Side-chain changes in a nanobody designed against a Lysobacter response regulator

The target was a response regulator from Lysobacter, possibly a single domain of it: MRLLIVEDELPLAEVMAAGLEASGYHVWHTDNVSHAIALADEHRFDCAVLDVELGQQSGCEVADHLVAIKLPFFFATGAGDGAIPARLAAYSVLAKPFTLAKLVSFIERIATPQ

The starting binder was a nanobody (VHH) of 122 residues: QVQLVESGGGLVQAGGSLRLSCAASGLTVSYANLGWFRQAPGKEREFVAAITRFGSTYYADSVKGRFTISRDNSKNTQYLQMNSLKPEDTAVYYCAATYRYSKGREEYYDYWGQGTQVTVSS

Predicted structure:
């Protein structure tokens, strides 16, 4: 299963990537909107995990693109993050902090079957 | 189109030092997982060093403490600093890169340089 992780907090992103790879997933990571969109267009992912706040950028811009290309995703968001717009309110949200087990359970529920 | 171009190889005496460079175009080094591999004549290509996108480094046992992998994001370039060189370090050295999370598994790297010869004389 091929996963795209879009997360700007690099220590968290490293833990996610290493933990998911050890769990048998294949992981790509980026921290910005333009590279996330480029990866999603270039590769076939089964699921993406999107932080809502990417420094000065919004993960909702990535989400809009993923909706257009029908790539399954969910948000990972913290208490201080901005609201998810109404157009994206139907998509699942994993609250930070989370365990690797909870992250995997969200991925397995949401991902396109291989 | 991604290109990786190695430079800095050559002939050096045992105990000496050499720094290899690998300049990238069409790939952004700061987003990538990077690596160095080497192949001696008649042998399989082997892992030397890796640096993840996150900055974590990994080394083959044979080079630990002597070699250092690094990158300069402003120059879109990775480096391999090789100290205390031995005749058994003689090989063609290849740089490699991927956006896929990797700790030096050769099959994970999508992009490869042409190789640069390093020869260590006794």
């Amino acid at each position: 299963m091929r996963l795209l992780i879009v997360e700007d907090e690099l220590p968290l992103a490293e833990v996610m990537a290493a933990g998911l790879e050890a769990s048998g997933y294949h992981v790509w990571h980026t921290d910005n909107v333009s590279h996330a969109i480029a990866l999603a267009d270039e590769h076939r992912f089964d699921c993406a995990v999107l932080d809502v706040e990417l420094g000065q950028q919004s993960g909702c811009e990535v989400a809009d693109h993923l909706v257009a290309i029908k790539l399954p995703f969910f948000f990972a968001t913290g208490a201080g993050d901005g609201a998810i717009p109404a157009r994206l309110a139907a998509y699942s949200v994993l609250a930070k902090p989370f365990t690797l087990a909870k992250l995997v359970s969200f991925i397995e529920r949401i991902a396109t079957p291989q | 189109q991604v290109q990786l171009v190695e430079s800095g190889g050559g002939l050096v005496q045992a105990g000496g030092s050499l720094r290899l460079s690998c300049a990238a175009s069409g790939l952004t080094v700061s987003y990538a997982n990077l690596g160095w591999f080497r192949q001696a004549p008649g042998k399989e290509r082997e892992f030397v060093a890796a640096i993840t996108r996150f900055g974590s480094t990994y080394y083959a046992d044979s080079v630990k403490g002597r070699f250092t992998i690094s990158r300069d994001n402003s120059k879109n370039t990775q480096y391999l600093q090789m100290n205390s060189l031995k005749p058994e370090d003689t090989a063609v050295y290849y740089c490699a890169a991927t956006y896929r999370y990797s700790k030096g598994r050769e099959e994970y790297y999508d992009y490869w340089g042409q190789g640069t010869q390093v020869t260590v004389s006794s």

The site comprised helical residues of the target (Leu10, Ala13, Glu14, Ala17, Ala18, Glu21, His35 and Leu39), strand residues (Arg2 and His26 to Thr30) and the loop residues Asp31 and Asn32. Numbering is sequential along each chain and follows no antibody scheme. All structures were computed, and every binding outcome is a prediction from a modelled interface, not a measurement.

In the starting model, binder Tyr31 in CDR1 hydrogen-bonded to target Asn32 and lay against His35. In CDR2, Arg53 contacted target His29 and Asp31, Ser56 hydrogen-bonded to Glu14, and Phe54 rested on Leu10, Ala13, Glu14, Ala17 and His29. In CDR3, Tyr99 met target His35 and Leu39, Arg100 met His26 and Trp28, and Tyr108 hydrogen-bonded to Glu21. Binder Tyr101 lay between the target's first helix and the strand at Val27.

The change Arg105→Ser, in CDR3, was predicted to impair binding. Neither side chain had a persistent contact with the target, and the only new interaction was a hydrogen bond from binder Tyr111 to target Glu42. The contacts did not explain the loss, and the starting design remained the current lead.

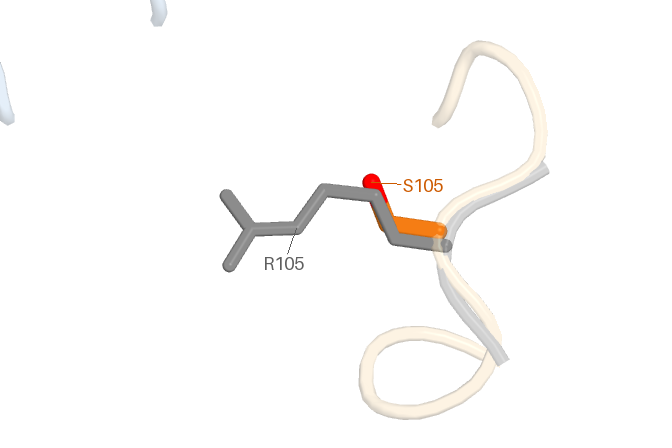
Arg105→Ser, with no target residue near enough to draw; close-ups show the old side chain in gray, the new one in orange and any target residues in blue. These views use one predicted model apiece and draw its polar contacts as dashes; the text counts only contacts that most of the models share.

With Ser30→Arg, in CDR1, predicted affinity rose. Serine had made no lasting contact, whereas arginine formed a salt bridge with target Asp31. A long, positively charged side chain probably helped by reaching an acidic loop residue that serine could not. This variant became the current lead.

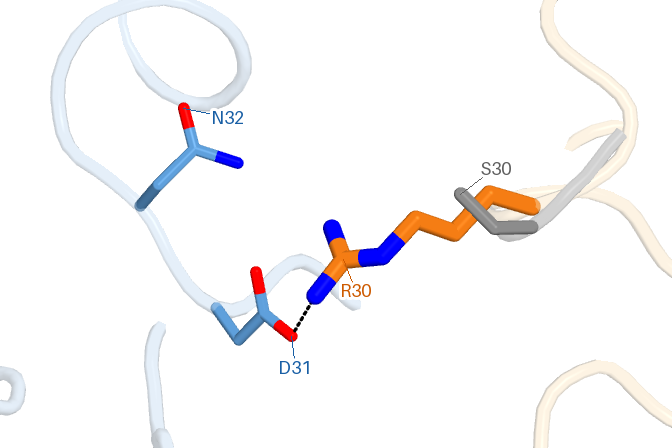
Ser30→Arg, with target Asp31 and Asn32.

Arg53→Gln/Arg105→Lys scored above the current lead. Binder Arg53 had lain against target Leu10 and His29 and formed a salt bridge with Asp31. Glutamine instead hydrogen-bonded to His29, including its backbone, while position 105 stayed out of contact. The amide may have suited the target strand, and the lost salt bridge may have mattered little with binder Arg30 already paired to Asp31. Neither change was tested alone, and both were carried forward.

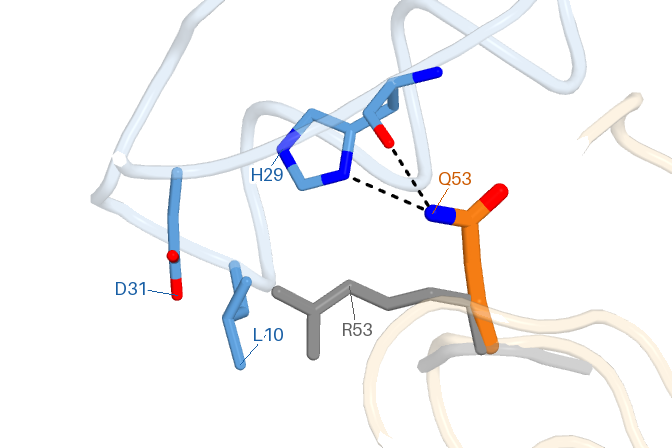
Arg53→Gln, with target Leu10, His29 and Asp31.

Arg30→Ser/Ser102→Phe brought a large predicted loss. The complex could not be modelled with confidence, so no new contacts could be assigned. The first change removed the partner of target Asp31, and the second put a bulky ring at a CDR3 position that had made no steady contact. The ring may have disturbed the loop, but its effect could not be separated from that of the reversion. Neither was kept.

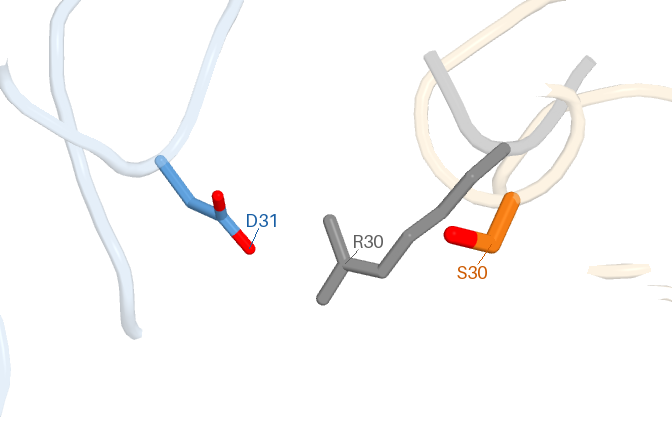
Arg30→Ser, with target Asp31.

For Tyr31→His/Arg100→Ile, predicted affinity fell. Binder His31 still touched target His35 but lacked the hydrogen bond to Asn32, and Ile100 still lay on target His26 and Trp28 but lacked the hydrogen bond to His26. Binder Tyr99 also lost contact with His35. New contacts from binder Lys105 to target Glu21 (a salt bridge) and from binder Tyr108 to His26 apparently did not compensate. The loss could not be assigned to either change, and both were dropped.

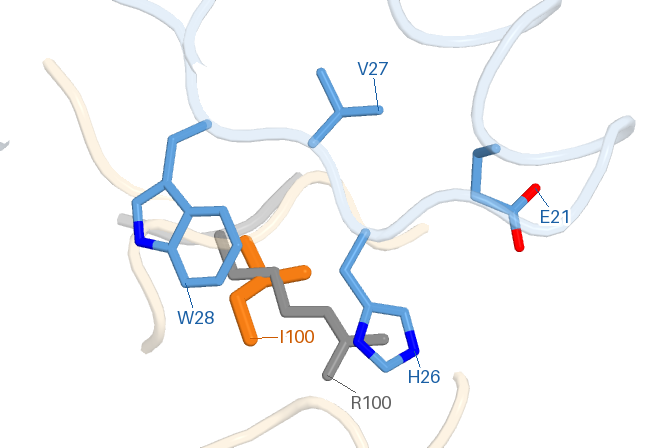
Arg100→Ile, with target Glu21, His26, Val27 and Trp28.

Phe54→Asn, in CDR2, scored far below the current lead. Asparagine still touched target Leu10 and Glu14 and hydrogen-bonded to the latter, but it no longer reached Ala13, Ala17 or His29. Other contacts shifted too: binder Thr52 gained a hydrogen bond to Glu14 and binder Arg100 a salt bridge with Glu21, while Tyr101 lost its packing against target Val27. The added polar interactions seemed a poor substitute for a ring covering a largely nonpolar patch.

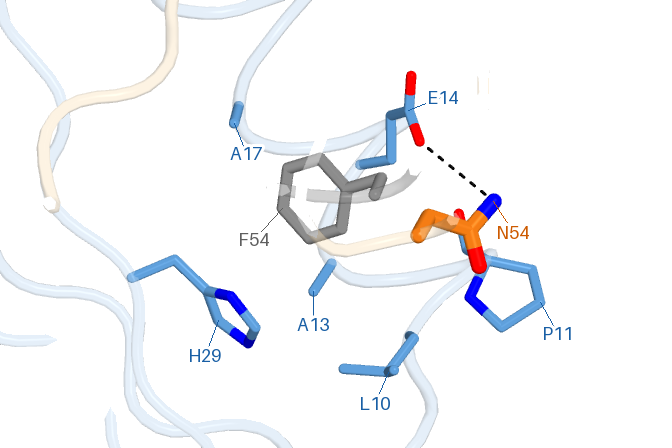
Phe54→Asn, with target Leu10, Pro11, Ala13, Glu14, Ala17 and His29.

Tyr101→Lys, in CDR3, was predicted to impair binding severely. The tyrosine had covered target Ala17, Ala18, Glu21 and Val27, and its backbone had hydrogen-bonded to that of Val27. The lysine variant gave no reliable model of the complex. Although lysine could in principle pair with Glu21, the alanine and valine surface probably needed a broad ring, which may also have held the two backbones together.

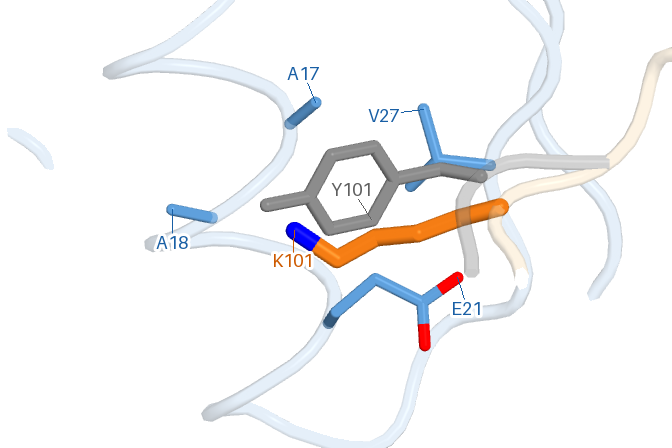
Tyr101→Lys, with target Ala17, Ala18, Glu21 and Val27.

Arg30→Thr/Tyr108→Phe gave a predicted loss. Threonine lost the salt bridge with target Asp31. Phenylalanine, lacking the tyrosine hydroxyl, lost the hydrogen bond to target Glu21 and only grazed that residue. Each change thus removed a polar contact with an acidic side chain, and either or both could have been responsible. The current lead was retained.

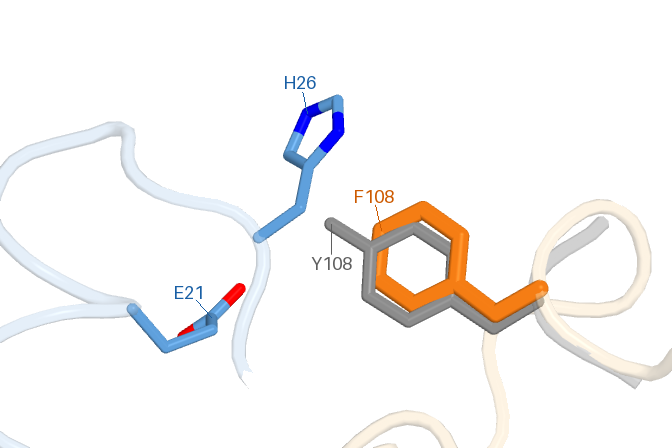
Tyr108→Phe, with target Glu21 and His26.

Arg30→Leu/Arg100→Lys left predicted affinity about the same. Leucine gave up the salt bridge with target Asp31, and lysine stayed against target His26 and Trp28 without arginine's hydrogen bond. Binder Tyr108 gained contact with His26. The salt bridge was therefore dispensable in this combination, although one change may have offset the other. The pair was not adopted.

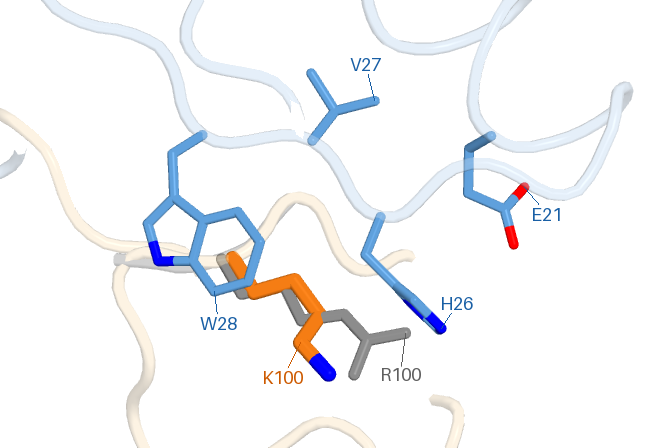
Arg100→Lys, with target Glu21, His26, Val27 and Trp28.

Predicted affinity fell sharply with Phe54→Leu. Leucine kept contact with target Leu10, Ala13 and Glu14 but fell short of Ala17 and His29, and binder Tyr108 no longer rested on target Glu21. Asparagine had also missed Ala17 and His29, which suggested that hydrophobicity alone was insufficient and that the position needed the reach and flat face of a ring to span helix and strand.

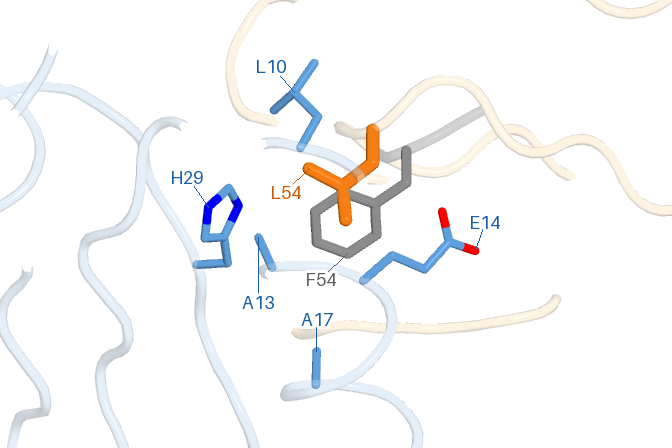
Phe54→Leu, with target Leu10, Ala13, Glu14, Ala17 and His29.

Tyr31→Leu, in CDR1, was predicted to improve binding. Leucine stayed against target His35 and gave up the hydrogen bond to Asn32. Elsewhere, binder Tyr108 loosened from target Glu21, and binder Arg100 came near the similarly charged target Arg2. These contacts did not account for the gain, though a smaller nonpolar side chain may have fitted better beside His35. The variant became the current lead.

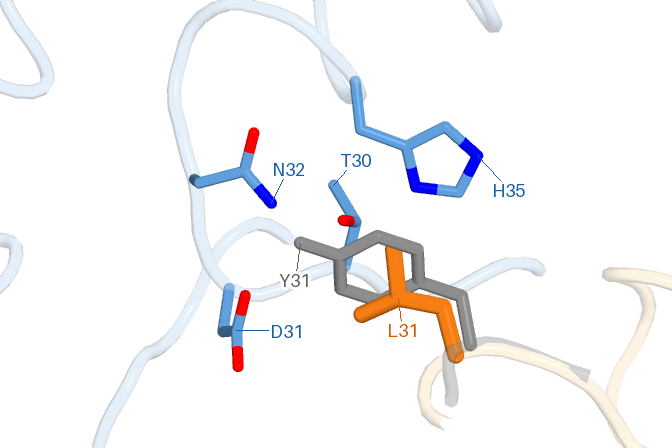
Tyr31→Leu, with target Thr30, Asp31, Asn32 and His35.

Lys103→Arg, in CDR3, scored level with the current lead and was not kept. Arginine formed a salt bridge with target Glu21, where lysine had made no stable contact. Surface ion pairs often gain little over contact with water, which may explain why this one brought no predicted benefit.

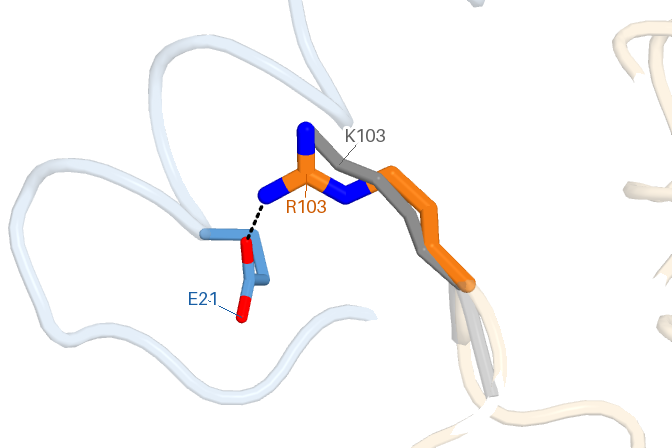
Lys103→Arg, with target Glu21.

Asn33→Ser, in CDR1, had little effect on predicted binding. Neither residue engaged the target directly, but binder Gln53 lost its hydrogen bonds to target His29 while binder Tyr99 gained a backbone-to-backbone bond with it. Binder Arg100 left the vicinity of target Arg2 and paired with Glu21. These exchanges may have cancelled out, and Asn33 was retained.

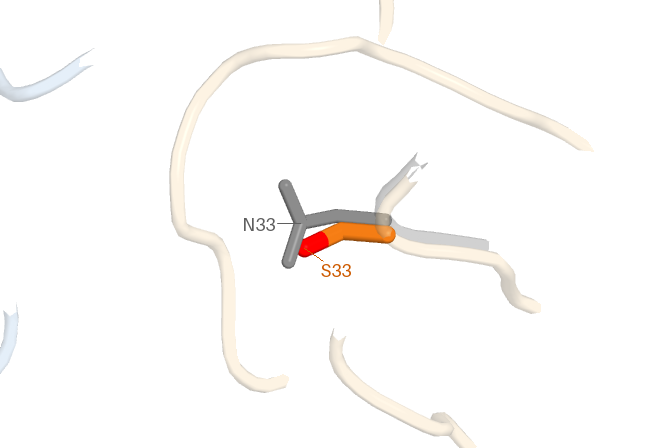
Asn33→Ser, with no target residue near enough to draw.

With Leu34→Met, also in CDR1, predicted affinity was essentially unchanged. Neither side chain contacted the target, consistent with a position that usually faces the nanobody core. Binder Arg100 was no longer close to target Arg2, without evident benefit. The change was set aside.

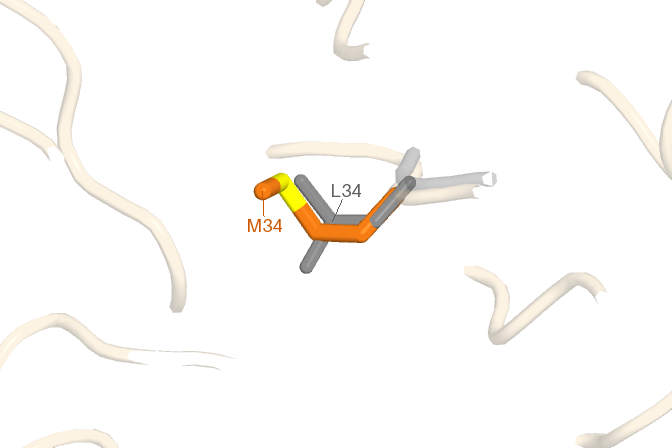
Leu34→Met, with no target residue within drawing range.

Tyr111→Lys, at the end of CDR3, gave neither a predicted gain nor a loss. Neither residue held a steady contact with the target, which probably explained why a charged chain could replace a ring. The current lead stood.

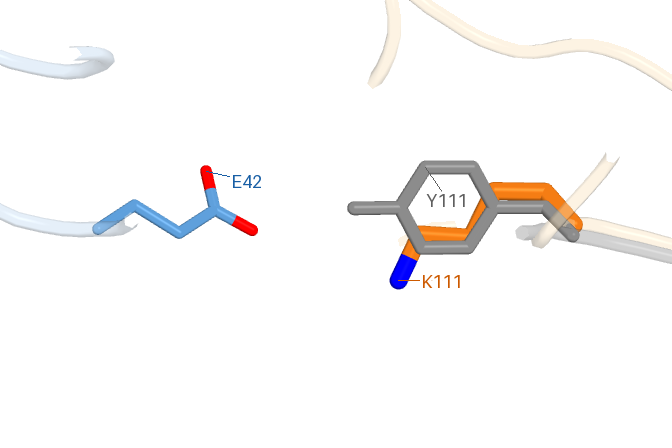
Tyr111→Lys, with target Glu42.

Phe54→Trp scored below the current lead. Phenylalanine in that design touched target Ala13, Glu14, Ala17 and His29, and tryptophan kept all of these and added Leu10. The contacts alone did not explain the loss, but the larger ring may have fitted less comfortably. The predicted penalty was milder than for asparagine or leucine, consistent with a preference for an aromatic ring of phenylalanine's size.

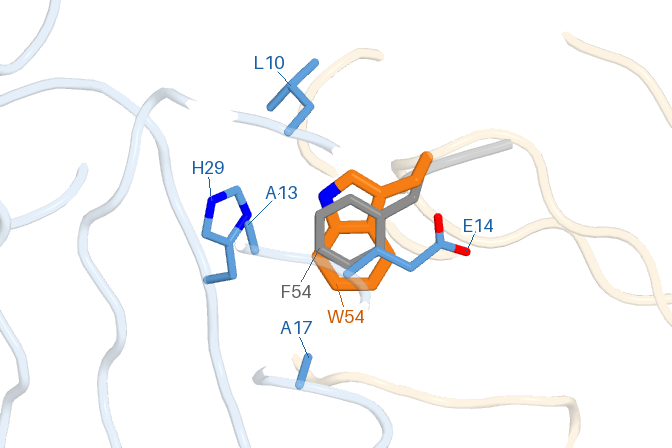
Phe54→Trp, with target Leu10, Ala13, Glu14, Ala17 and His29.

Tyr108→Ser was predicted to leave binding much as it was. In the current lead the tyrosine only brushed target Glu21 and His26, so there was probably little to lose when serine reached neither. Binder Arg100 moved away from target Arg2 and traded its hydrogen bond to His26 for a salt bridge with Glu21, and binder Tyr101 lost its packing against Val27. The change was not carried forward.

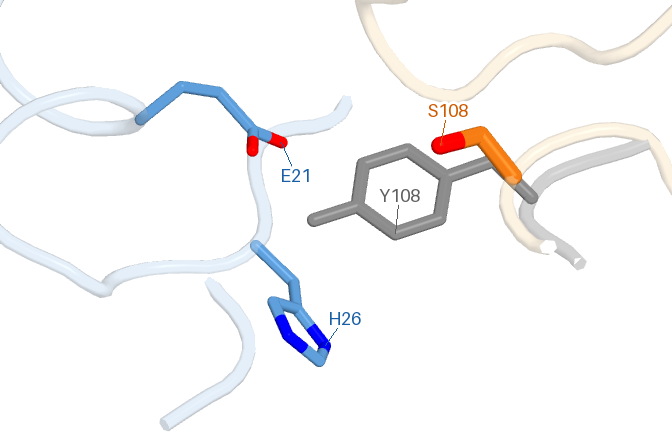
Tyr108→Ser, with target Glu21 and His26.

Leu34→Met/Tyr58→Lys scored about the same as the current lead. Neither the CDR1 nor the CDR2 position engaged the target before or after. As with Leu34→Met alone, binder Arg100 drew away from target Arg2, and the added lysine appeared to be neutral. Neither change was kept.

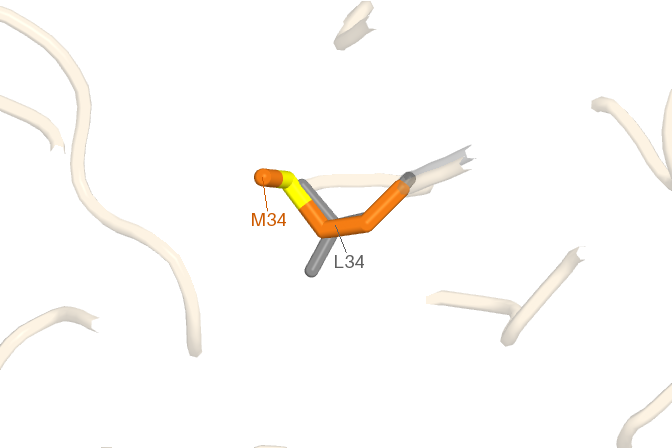
Leu34→Met, with no target residue close enough to show.

The best design carried Ser30→Arg/Tyr31→Leu/Arg53→Gln/Arg105→Lys. Its predicted binding was far better than that of the starting nanobody, and its interface was modelled with confidence. Its sequence was: QVQLVESGGGLVQAGGSLRLSCAASGLTVRLANLGWFRQAPGKEREFVAAITQFGSTYYADSVKGRFTISRDNSKNTQYLQMNSLKPEDTAVYYCAATYRYSKGKEEYYDYWGQGTQVTVSS

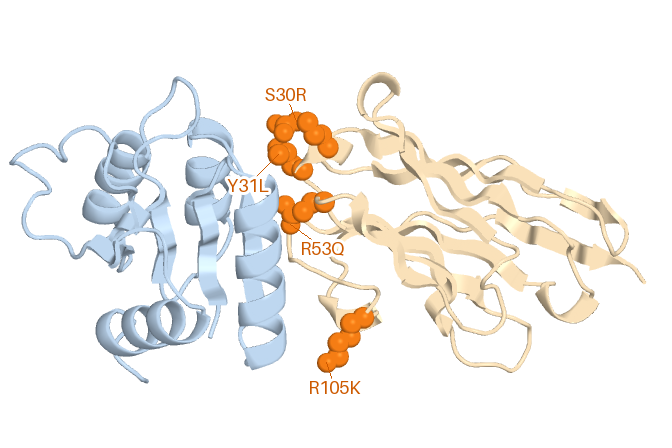
The final complex, with the target in pale blue, the binder in pale orange and the side chains that differ from the start as orange spheres.

Overall, the predictions favored an interface built on two binder rings lying between the target's first helix and the neighbouring strand. Position 54 did best with phenylalanine, against target Ala13, Glu14, Ala17 and His29. Binder Tyr101 covered target Ala17, Ala18, Glu21 and Val27 and paired with the Val27 backbone, although lysine was the only alternative tried there. Binder Ser56 and Tyr99 kept their contacts with target Glu14 and with His35 and Leu39, respectively, but were never varied.

Around this core, the predictions favored leucine over tyrosine at binder position 31, against target His35, and arginine over serine at 30, opposite Asp31, though leucine at 30 was tolerated alongside Lys100. Glutamine at 53, facing target His29, was favored jointly with Lys105. A long basic side chain at 100 appeared compatible with target His26 and Trp28. Changes at binder positions 33, 34, 58 and 111 and an extra salt bridge from 103 offered no predicted gain. The models argued against serine at 105, against the paired changes that combined loss of Arg30 with Phe102 or Phe108, and against His31 with Ile100. Among single changes, they argued most strongly against replacing the ring at 54 or 101 with a smaller or charged side chain.